Editing an antibody Fv against a rhodanese domain

The starting design is an antibody Fv modelled with loops from both its heavy chain (HC) and light chain (LC) resting against a rhodanese domain-containing protein from leotiomyceta. Nothing here is measured: structures and outcomes alike are computed predictions.

Target sequence: MSSITIATLPRMSRDVLSSLLLSTSTPSKLAIIDVRDSDHVGGHIHTSTWVPSSTLDYRIPELVRTLKDKEKVIFHCALSQQRGPSAALRYVRERERTLGVEESKKQEIYILEGGFVQWQEKFGNDTRLTEEYIEDIWREY

Starting design: VH: EVQLVQSGAEVKKPGSSVKVSCKASGYQGGPYYMHWVRQAPGQGLEWIGEIFALISATKYNQKFKDRATLTVDKSTSTAYMELSSLRSEDTAVYYCARDIYDGDYGTRLVWGQGTLVTVSS VL: DIQMTQSPSSVSASVGDRVTITCKASQSIDDFLAWYQQKPGKSPKLLIYKADSLESGVPSRFSDSGSGTDFTLTISSLQPEDFATYFCQQGLDDYYTFGGGTKVEIK

Here is the predicted structure of the unmutated complex.
């Protein structure tokens, strides 16, 4: 059993993720899991799969099975402070429980630093990187 | 040190609406979620919903989704909870609560003082 | 959503007694648990956050043990000011849910 915690889970910057998405050779080996709930509005990261955090009880085991061929899996929510990190931790623990620690380590699992809020600040208007963006809802004072 | 100050107690008739305010002070900050929770006399705490203040995205307990409306006025740092079609069983103390950004995700809430709403004919 | 089952619903105890209150989550919540004390007419007062961290100003007679699904609040030596209702709360999911409460009465 791994002693991995939310504090020790690796984080990926928005700049690194954007580079991965723009590379023509990596998208099929990359998965982005967006666990926002009712706040899944105003756009999402290109190719991301929406898995509301309320569904994770039964979706985590499913994700371990369906994402087995991915090299990198990135979890995020709006801010990546609560739901994103907890989803990533649950996913890692389920992978270790079902596949063993050594096999589990073959997949890189990250939290997207800053969540969708920071992503859209830089990449919201880039249609290669962000889908269904609604800029007006993100303007703030 | 965030402080949440709620509007005063209200007495309402069945079928009417109430709008409770919750003003944040002592802290300016980035994005946050405001939660609303109520407690009927002698009962436990019941989550009503949340609002992501940055974009006004809301999530409701299904029990309340047809009657509750959460809003935020960013210019005054004030959140509002409106509950319509009031019934006597809506008599409760209503609280606002928000998370603190300090790495203690979801387990270290700051609470308002509560607003008693009494629904009687 | 994550259901929190709290027991017992009430406890009668004497000053100096050890009191234990349990919460069980319907699924693992890791260490995302808070304990609150509430006195009549007051808002909940945080005692313990992140399952094991004592809030500033809370006496050391309050402690928590557990993780995952099973948690226990302990008051090691009950004092007269400890008569109150206690609630657990899960913070893993932002659809926050609370235990039903435990009323601690001083004999």
């Amino acid at each position: 059993m791994s002693s991995i915690t939310i504090a020790t889970l690796p984080r990926m910057s928005r700049d690194v993720l954007s580079s991965l998405l723009l590379s023509t050779s990596t998208p099929s080996k990359l998965a982005i899991i967006d666990v926002r709930d009712s706040d899944h509005v105003g756009g999402h990261i290109h190719t991301s799969t929406w898995v509301p955090s309320s569904t994770l009880d039964y979706r985590i085991p499913e994700l371990v099975r369906t994402l087995k061929d991915k090299e990198k899996v990135i979890f995020h929510c709006a801010l990546s402070q609560q739901r994103g990190p907890s989803a990533a931790l649950r996913y890692v623990r389920e992978r270790e429980r079902t596949l063993g620690v050594e096999e589990s380590k073959k997949q890189e699992i990250y939290i997207l630093e800053g969540g969708f809020v920071q992503w859209q600040e830089k990449f919201g208007n880039d249609t290669r990187l962000t889908e269904e963006y609604i800029e007006d809802i993100w303007r703030e004072y | 040190e965030v402080q949440l100050v709620q509007s005063g107690a209200e007495v309402k008739k069945p079928g009417s609406s109430v709008k409770v305010s919750c003003k944040a002070s002592g802290y300016q900050g980035g994005p946050y979620y405001m939660h609303w929770v109520r407690q009927a006399p002698g009962q436990g705490l019941e989550w009503i919903g949340e609002i992501f203040a940055l974009i006004s995205a809301t999530k409701y307990n299904q029990k309340f989704k047809d009657r509750a409306t959460l809003t935020v006025d960013k210019s005054t740092s004030t959140a509002y909870m409106e509950l319509s079609s009031l019934r006597s069983e809506d008599t409760a103390v209503y609280y606002c609560a928000r998370d603190i950004y300090d790495g203690d995700y979801g387990t270290r809430l700051v609470w308002g003082q509560g607003t008693l709403v009494t629904v009687s004919s | 959503d994550i259901q929190m089952t709290q027991s017992p619903s009430s406890v009668s105890a004497s000053v100096g007694d050890r009191v234990t209150i349990t919460c069980k989550a319907s699924q693992s919540i890791d260490d995302f648990l808070a304990w609150y004390q509430q006195k009549p007419g007051k808002s909940p007062k945080l005692l313990i956050y992140k399952a094991d961290s004592l809030e500033s100003g809370v006496p050391s007679r309050f402690s928590d043990s557990g993780s995952g699904t099973d948690f226990t609040l302990t008051i090691s030596s009950l004092q007269p000011e400890d008569f109150a209702t206690y609630f657990c709360q899960q913070g893993l999911d932002d659809y926050y849910t609370f235990g039903g409460g435990t009323k601690v009465e001083i004999k």

Numbering is sequential along each chain. Binder residues carry HC or LC, and unprefixed residues are the target's. HC F52, HC L54 and HC I55 cover a largely hydrophobic patch formed by A78, L79, V117, I137 and W138. HC Y33 hydrogen-bonds to D39 and R83, and HC K59 forms a salt bridge with D37. The light chain's contacts include I6, Q82, S86 and R93.

Trial 1 makes HC K59→N, HC Y105→L and LC L92→N. The bottom line is poorer predicted binding than the start, which remains the working design. The variant has no reliable pose, so its contacts are unknown. Asparagine cannot reproduce the salt bridge from HC K59 to D37, which is one possible cost.

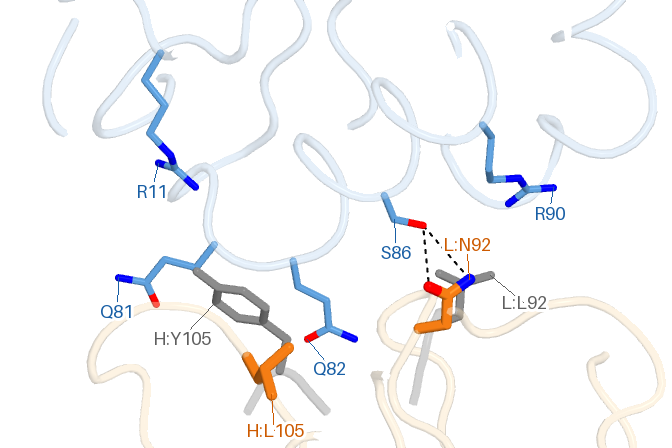
HC Y105→L and LC L92→N near Q82 and S86, with old side chains gray, new ones orange and target residues blue. These views use one predicted model apiece and draw its polar contacts as dashes; some don't hold up in repeat predictions, and the text doesn't count them.

Trial 2 makes HC I100→Q, HC G103→S and LC L92→F. For this binder, the set is predicted to be roughly binding-neutral, and it is not kept. HC S103 gains a backbone hydrogen bond to Q81, LC F92 reaches R90 as well as S86, and HC position 100 still makes no lasting contact. Added contacts need not mean a better design.

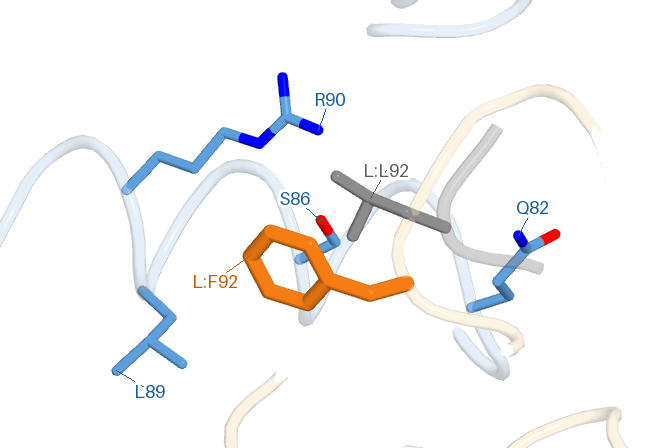
LC L92→F beside S86, L89 and R90.

Carrying HC A57→F and LC D93→G in trial 3, the binder forms a far weaker predicted interaction than the working design. Its placement is uncertain. HC A57 lies against D39, where a ring may not fit. Glycine removes a like charge near D37 but may also loosen its loop.

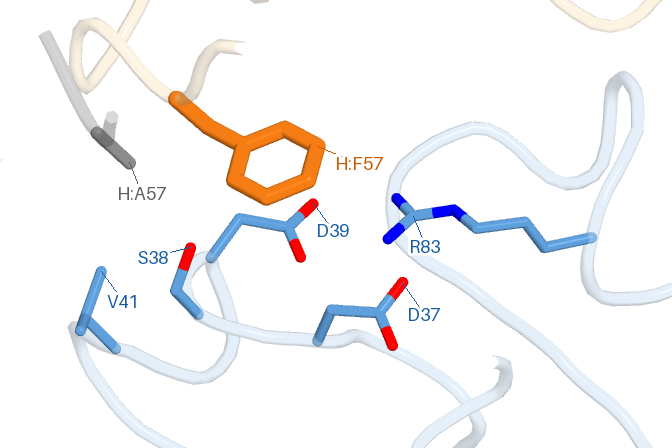
HC A57→F beside S38, D39 and V41.

With HC L54→Y, HC Y105→R and HC G106→Q in trial 4, affinity is expected to decrease. No dependable pose emerges. Tyrosine may crowd the spot where HC L54 meets V117, W138 and E140, though either of the other edits, at positions that only graze Q82, could be responsible.

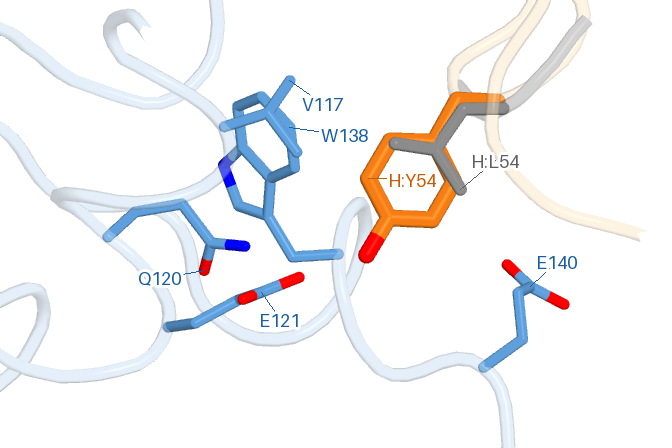
HC L54→Y beside V117, W138 and E140.

Trial 5 makes LC G91→T and LC L92→F. The bottom line is improved predicted binding, and both edits enter the working design. LC F92 extends leucine's packing from S86 to R90 and adds a backbone hydrogen bond to S86. A ring lying along arginine plausibly helps, even as LC position 91 loses its bond to Q82 and LC D94 its salt bridge to R83. The same phenylalanine came in trial 2's neutral set, however, so it cannot take sole credit.

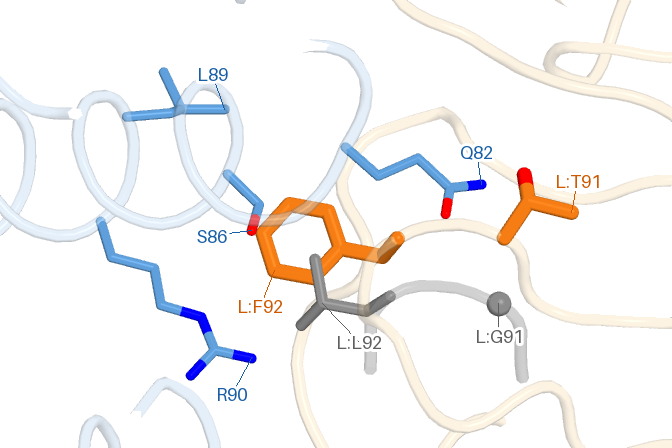
LC G91→T and LC L92→F beside Q82, S86 and R90.

Trial 6 makes HC P31→L, HC D99→S and LC D30→Q. For this binder, they are predicted to hinder binding greatly, and the pose is unresolved. Glutamine gives up the charge that pairs LC D30 with R93, while leucine replaces a proline resting on L79. HC D99 has no stable target contact but might support its loop.

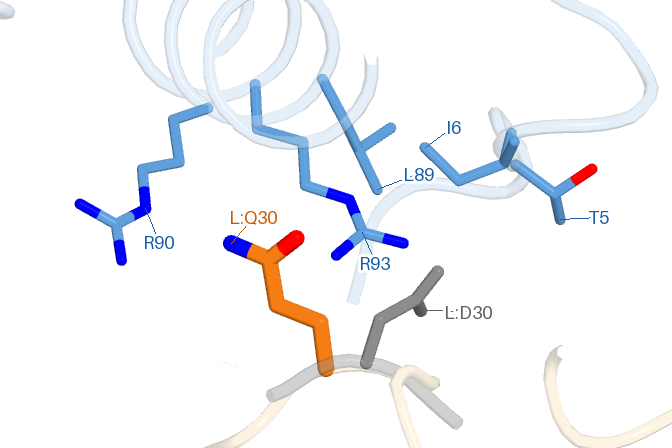
LC D30→Q beside T5, I6 and R93.

Carrying HC L54→I and HC Y101→E in trial 7, the binder forms a weaker modelled interaction than the working design. Isoleucine keeps W138 but trades V117 for Y141. Glutamate replaces tyrosine's packing against Q81 with a backbone hydrogen bond. Lost packing at either site could explain the decline.

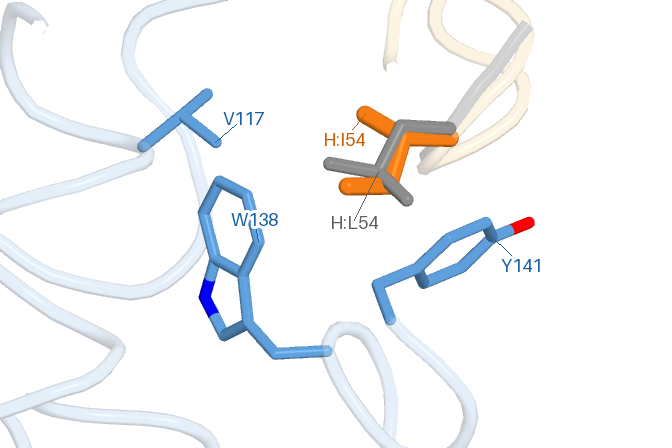
HC L54→I beside V117, W138 and Y141.

With HC P31→K and HC I55→V in trial 8, affinity is expected to increase, and the working design takes both edits. Where proline touched L79, lysine lies against V117 and forms salt bridges with E121 and E140. Its long stem and positive tip appear well matched to this acidic rim of the hydrophobic patch. The smaller valine keeps W138 and exchanges I137 for D39 and V41, so it may contribute too.

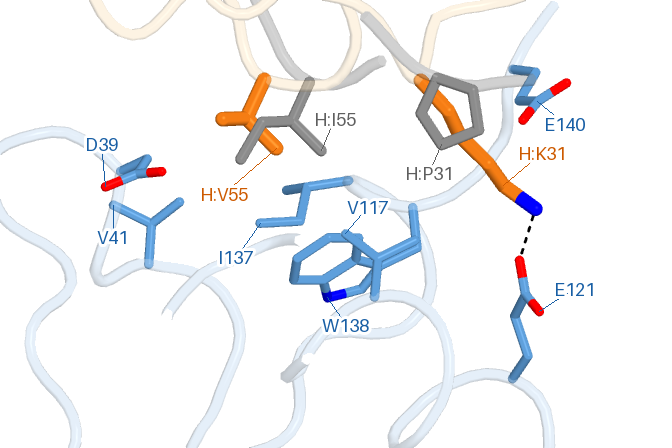
HC P31→K and HC I55→V among V41, E121, W138 and E140.

Trial 9 makes HC F52→V and HC Y105→E. The bottom line is far poorer predicted binding, without a trustworthy pose. Valine is probably too short to span A78, L79 and V117 as the ring does, and glutamate puts a charge where HC Y105 now rests on nonpolar I6.

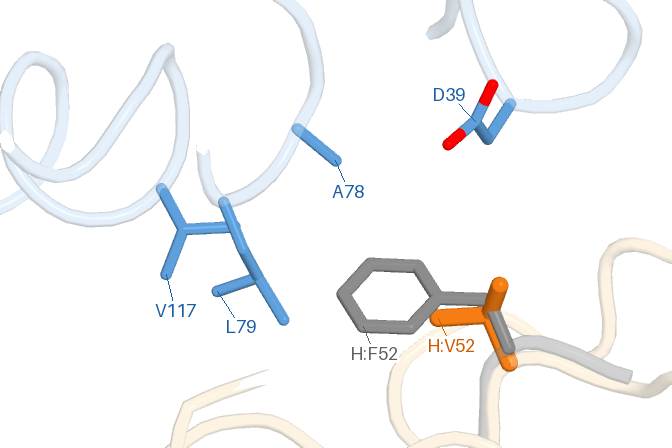
HC F52→V, laid onto the earlier design's pose, beside A78, L79 and V117.

Trial 10 makes LC F32→Y and LC F92→T. For this binder, the pair is predicted to hinder binding severely. Tyrosine retains I6 and hydrogen-bonds to the Q82 backbone. Threonine only brushes S86, losing the packing on R90 and the backbone bonds to Q82 and S86, while LC D30 lets go of T5 and I6. These losses seem to outweigh new links from HC D104 to R11 and HC T107 to Q82.

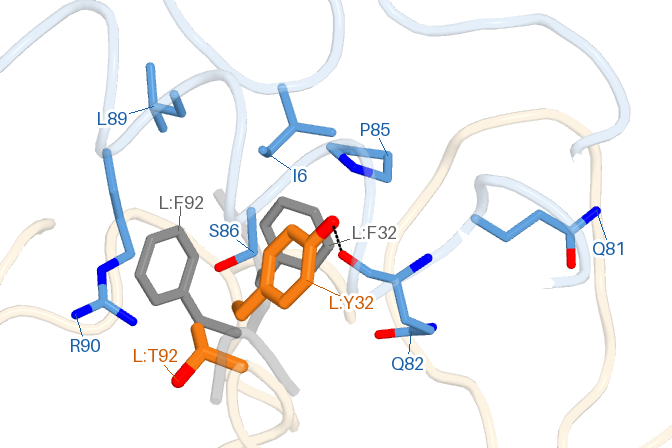
LC F32→Y and LC F92→T among I6, Q82, S86 and R90.

Carrying HC F52→D and LC Y96→W in trial 11, the binder forms a far weaker predicted interaction than the working design and cannot be placed with confidence. Aspartate would bring a charge against A78, L79 and V117, which is probably costly. Tryptophan adds bulk where LC Y96 lightly touches Q82.

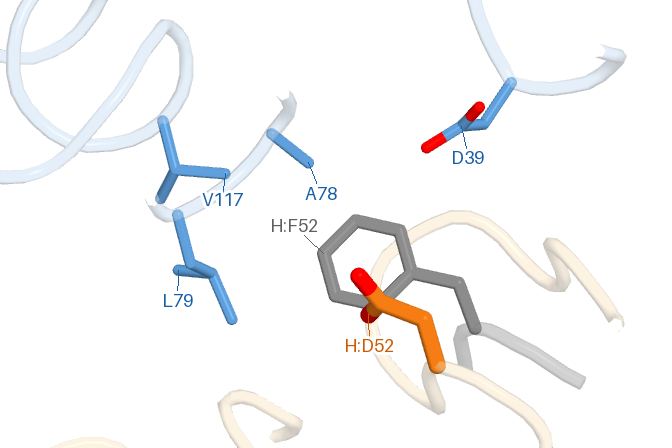
HC F52→D beside D39, A78, L79 and V117.

With HC K31→Y and HC F52→M in trial 12, affinity is expected to fall sharply. The new contacts are uncertain, but tyrosine cannot form lysine's salt bridges to E121 and E140. Methionine is hydrophobic, yet may cover the patch less well than a flat, rigid ring.

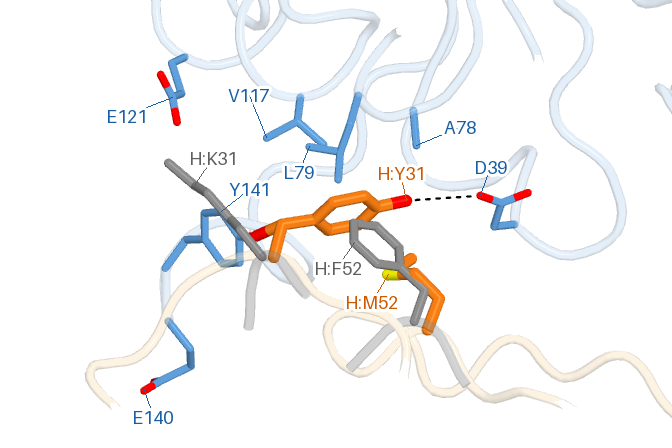
HC K31→Y and HC F52→M among L79, V117, E121 and E140.

Trial 13 makes HC G29→L and HC A57→K. The bottom line is much poorer predicted binding, with no settled pose. Like phenylalanine earlier, lysine may be too large for alanine's place against S38 and D39. HC G29 only skims E140, although replacing a glycine could strain the loop.

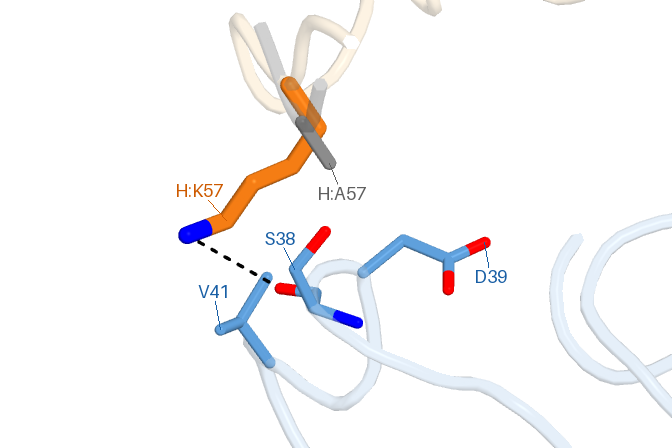
HC A57→K beside S38, D39 and V41.

Trial 14 makes HC L54→I, HC V55→W and LC F92→D. For this binder, they are predicted to hinder binding greatly, leaving the pose in doubt. Tryptophan may overfill valine's space by D39, V41 and W138, and aspartate removes the ring against S86 and R90. The isoleucine also featured in trial 7's decline.

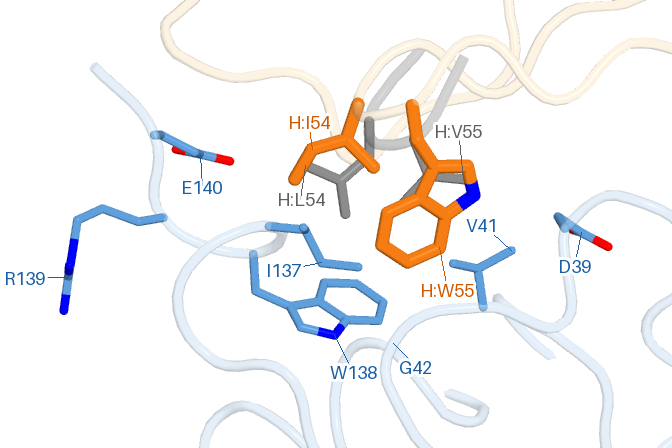
HC L54→I and HC V55→W beside V41, I137 and W138.

Carrying HC Y33→A and LC D93→Q in trial 15, the binder forms a far weaker computed interaction than the working design. There is no reliable pose to inspect. Alanine lacks the hydroxyl that bonds to D39 and R83 and the ring that meets L79. Glutamine cannot keep the salt bridge that LC D93 now makes with R90.

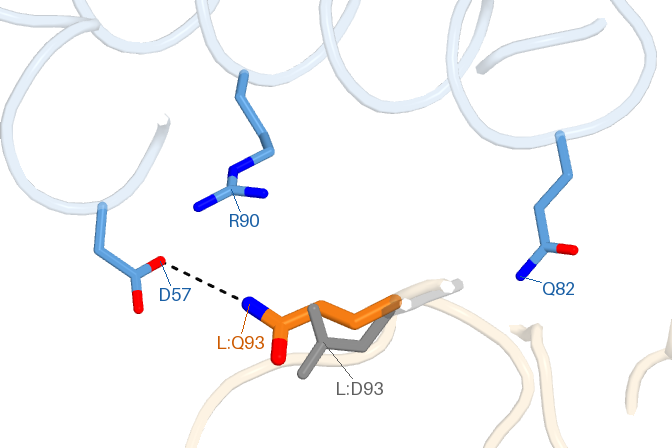
LC D93→Q beside D57, Q82 and R90.

With HC T58→A, LC T91→L and LC D94→S in trial 16, affinity is expected to rise greatly, and all three join the working design. HC position 58 and LC position 91 bond to S38 and Q82, respectively, through their backbones both before and after. Serine gives up aspartate's bonds to S53 and S54, rests on R83 and removes a negative charge near D37. Relief of that repulsion is a plausible explanation, though no edit is isolated. Elsewhere, the heavy chain gains packing on D37, D39 and I137, while the light chain loses its links to R93 and the bond from LC F92 to Q82.

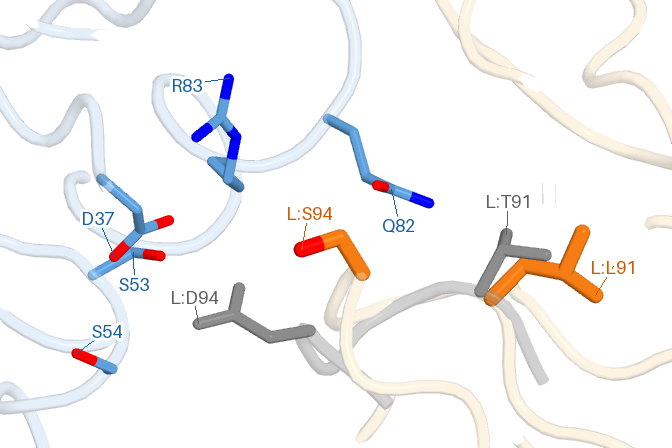
LC T91→L and LC D94→S among D37, S53, Q82 and R83.

Trial 17 makes HC G29→W and LC D30→F. The bottom line is poorer predicted binding, and neither edit is kept. Tryptophan finds no lasting contact where glycine skimmed E140. Phenylalanine lies against L89 and R93 but loses T5 and the hydrogen bond to the I6 backbone. Packing on R11, I137 and E140 also goes, apparently outweighing new contacts from HC Y105 to R11 and LC F32 to L89.

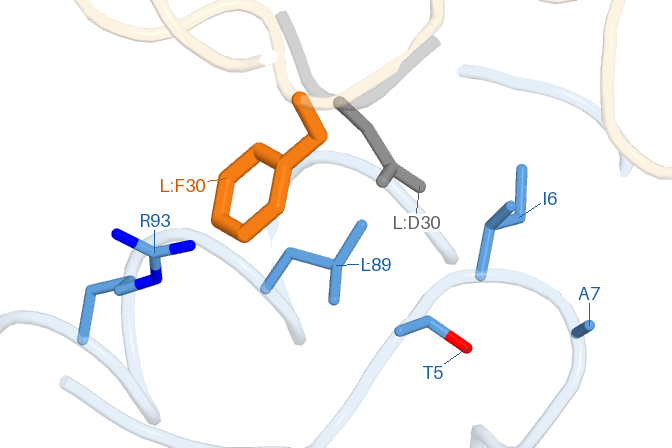
LC D30→F beside T5, I6, L89 and R93.

The best design overall combines the edits of trials 5, 8 and 16. It has a confidently modelled interface and is predicted to bind far better than the start.

Final design: VH: EVQLVQSGAEVKKPGSSVKVSCKASGYQGGKYYMHWVRQAPGQGLEWIGEIFALVSAAKYNQKFKDRATLTVDKSTSTAYMELSSLRSEDTAVYYCARDIYDGDYGTRLVWGQGTLVTVSS VL: DIQMTQSPSSVSASVGDRVTITCKASQSIDDFLAWYQQKPGKSPKLLIYKADSLESGVPSRFSDSGSGTDFTLTISSLQPEDFATYFCQQLFDSYYTFGGGTKVEIK

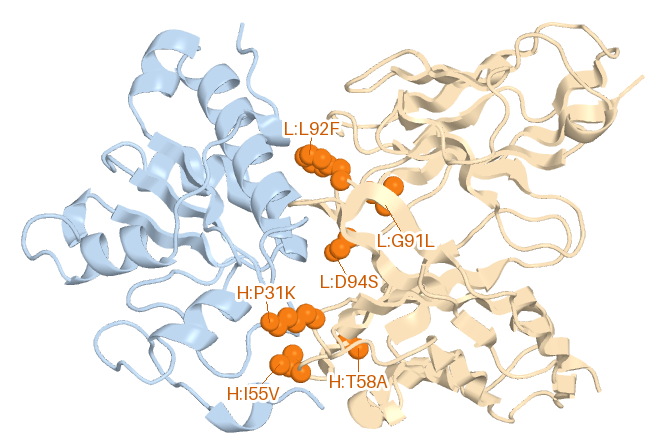
The final complex, with the target pale blue, the binder pale orange and side chains that differ from the start as orange spheres.

Because the edits came in groups, preferences at single positions are inferences. The predictions favor a hydrophobic center, with phenylalanine at HC 52, leucine at HC 54 and compact valine at HC 55 covering L79, V117 and W138, and a small alanine at HC 57 against S38 and D39. Around it they favor matched polar groups: tyrosine at HC 33 for D39 and R83, lysine at HC 31 for E121, and lysine at HC 59 for D37. Tyrosines at HC 101 and HC 105 supply packing on Q81 and I6.

On the light chain, the predictions favor an aromatic ring at LC 92 against S86 and R90, aspartate at LC 30 for the I6 backbone, and a small neutral residue at LC 94, accompanied by leucine at LC 91 and alanine at HC 58. They disfavor bulk at HC 55 or HC 57, loss of the central rings, removal of the paired lysines, and negative charge at LC 94 beside D37.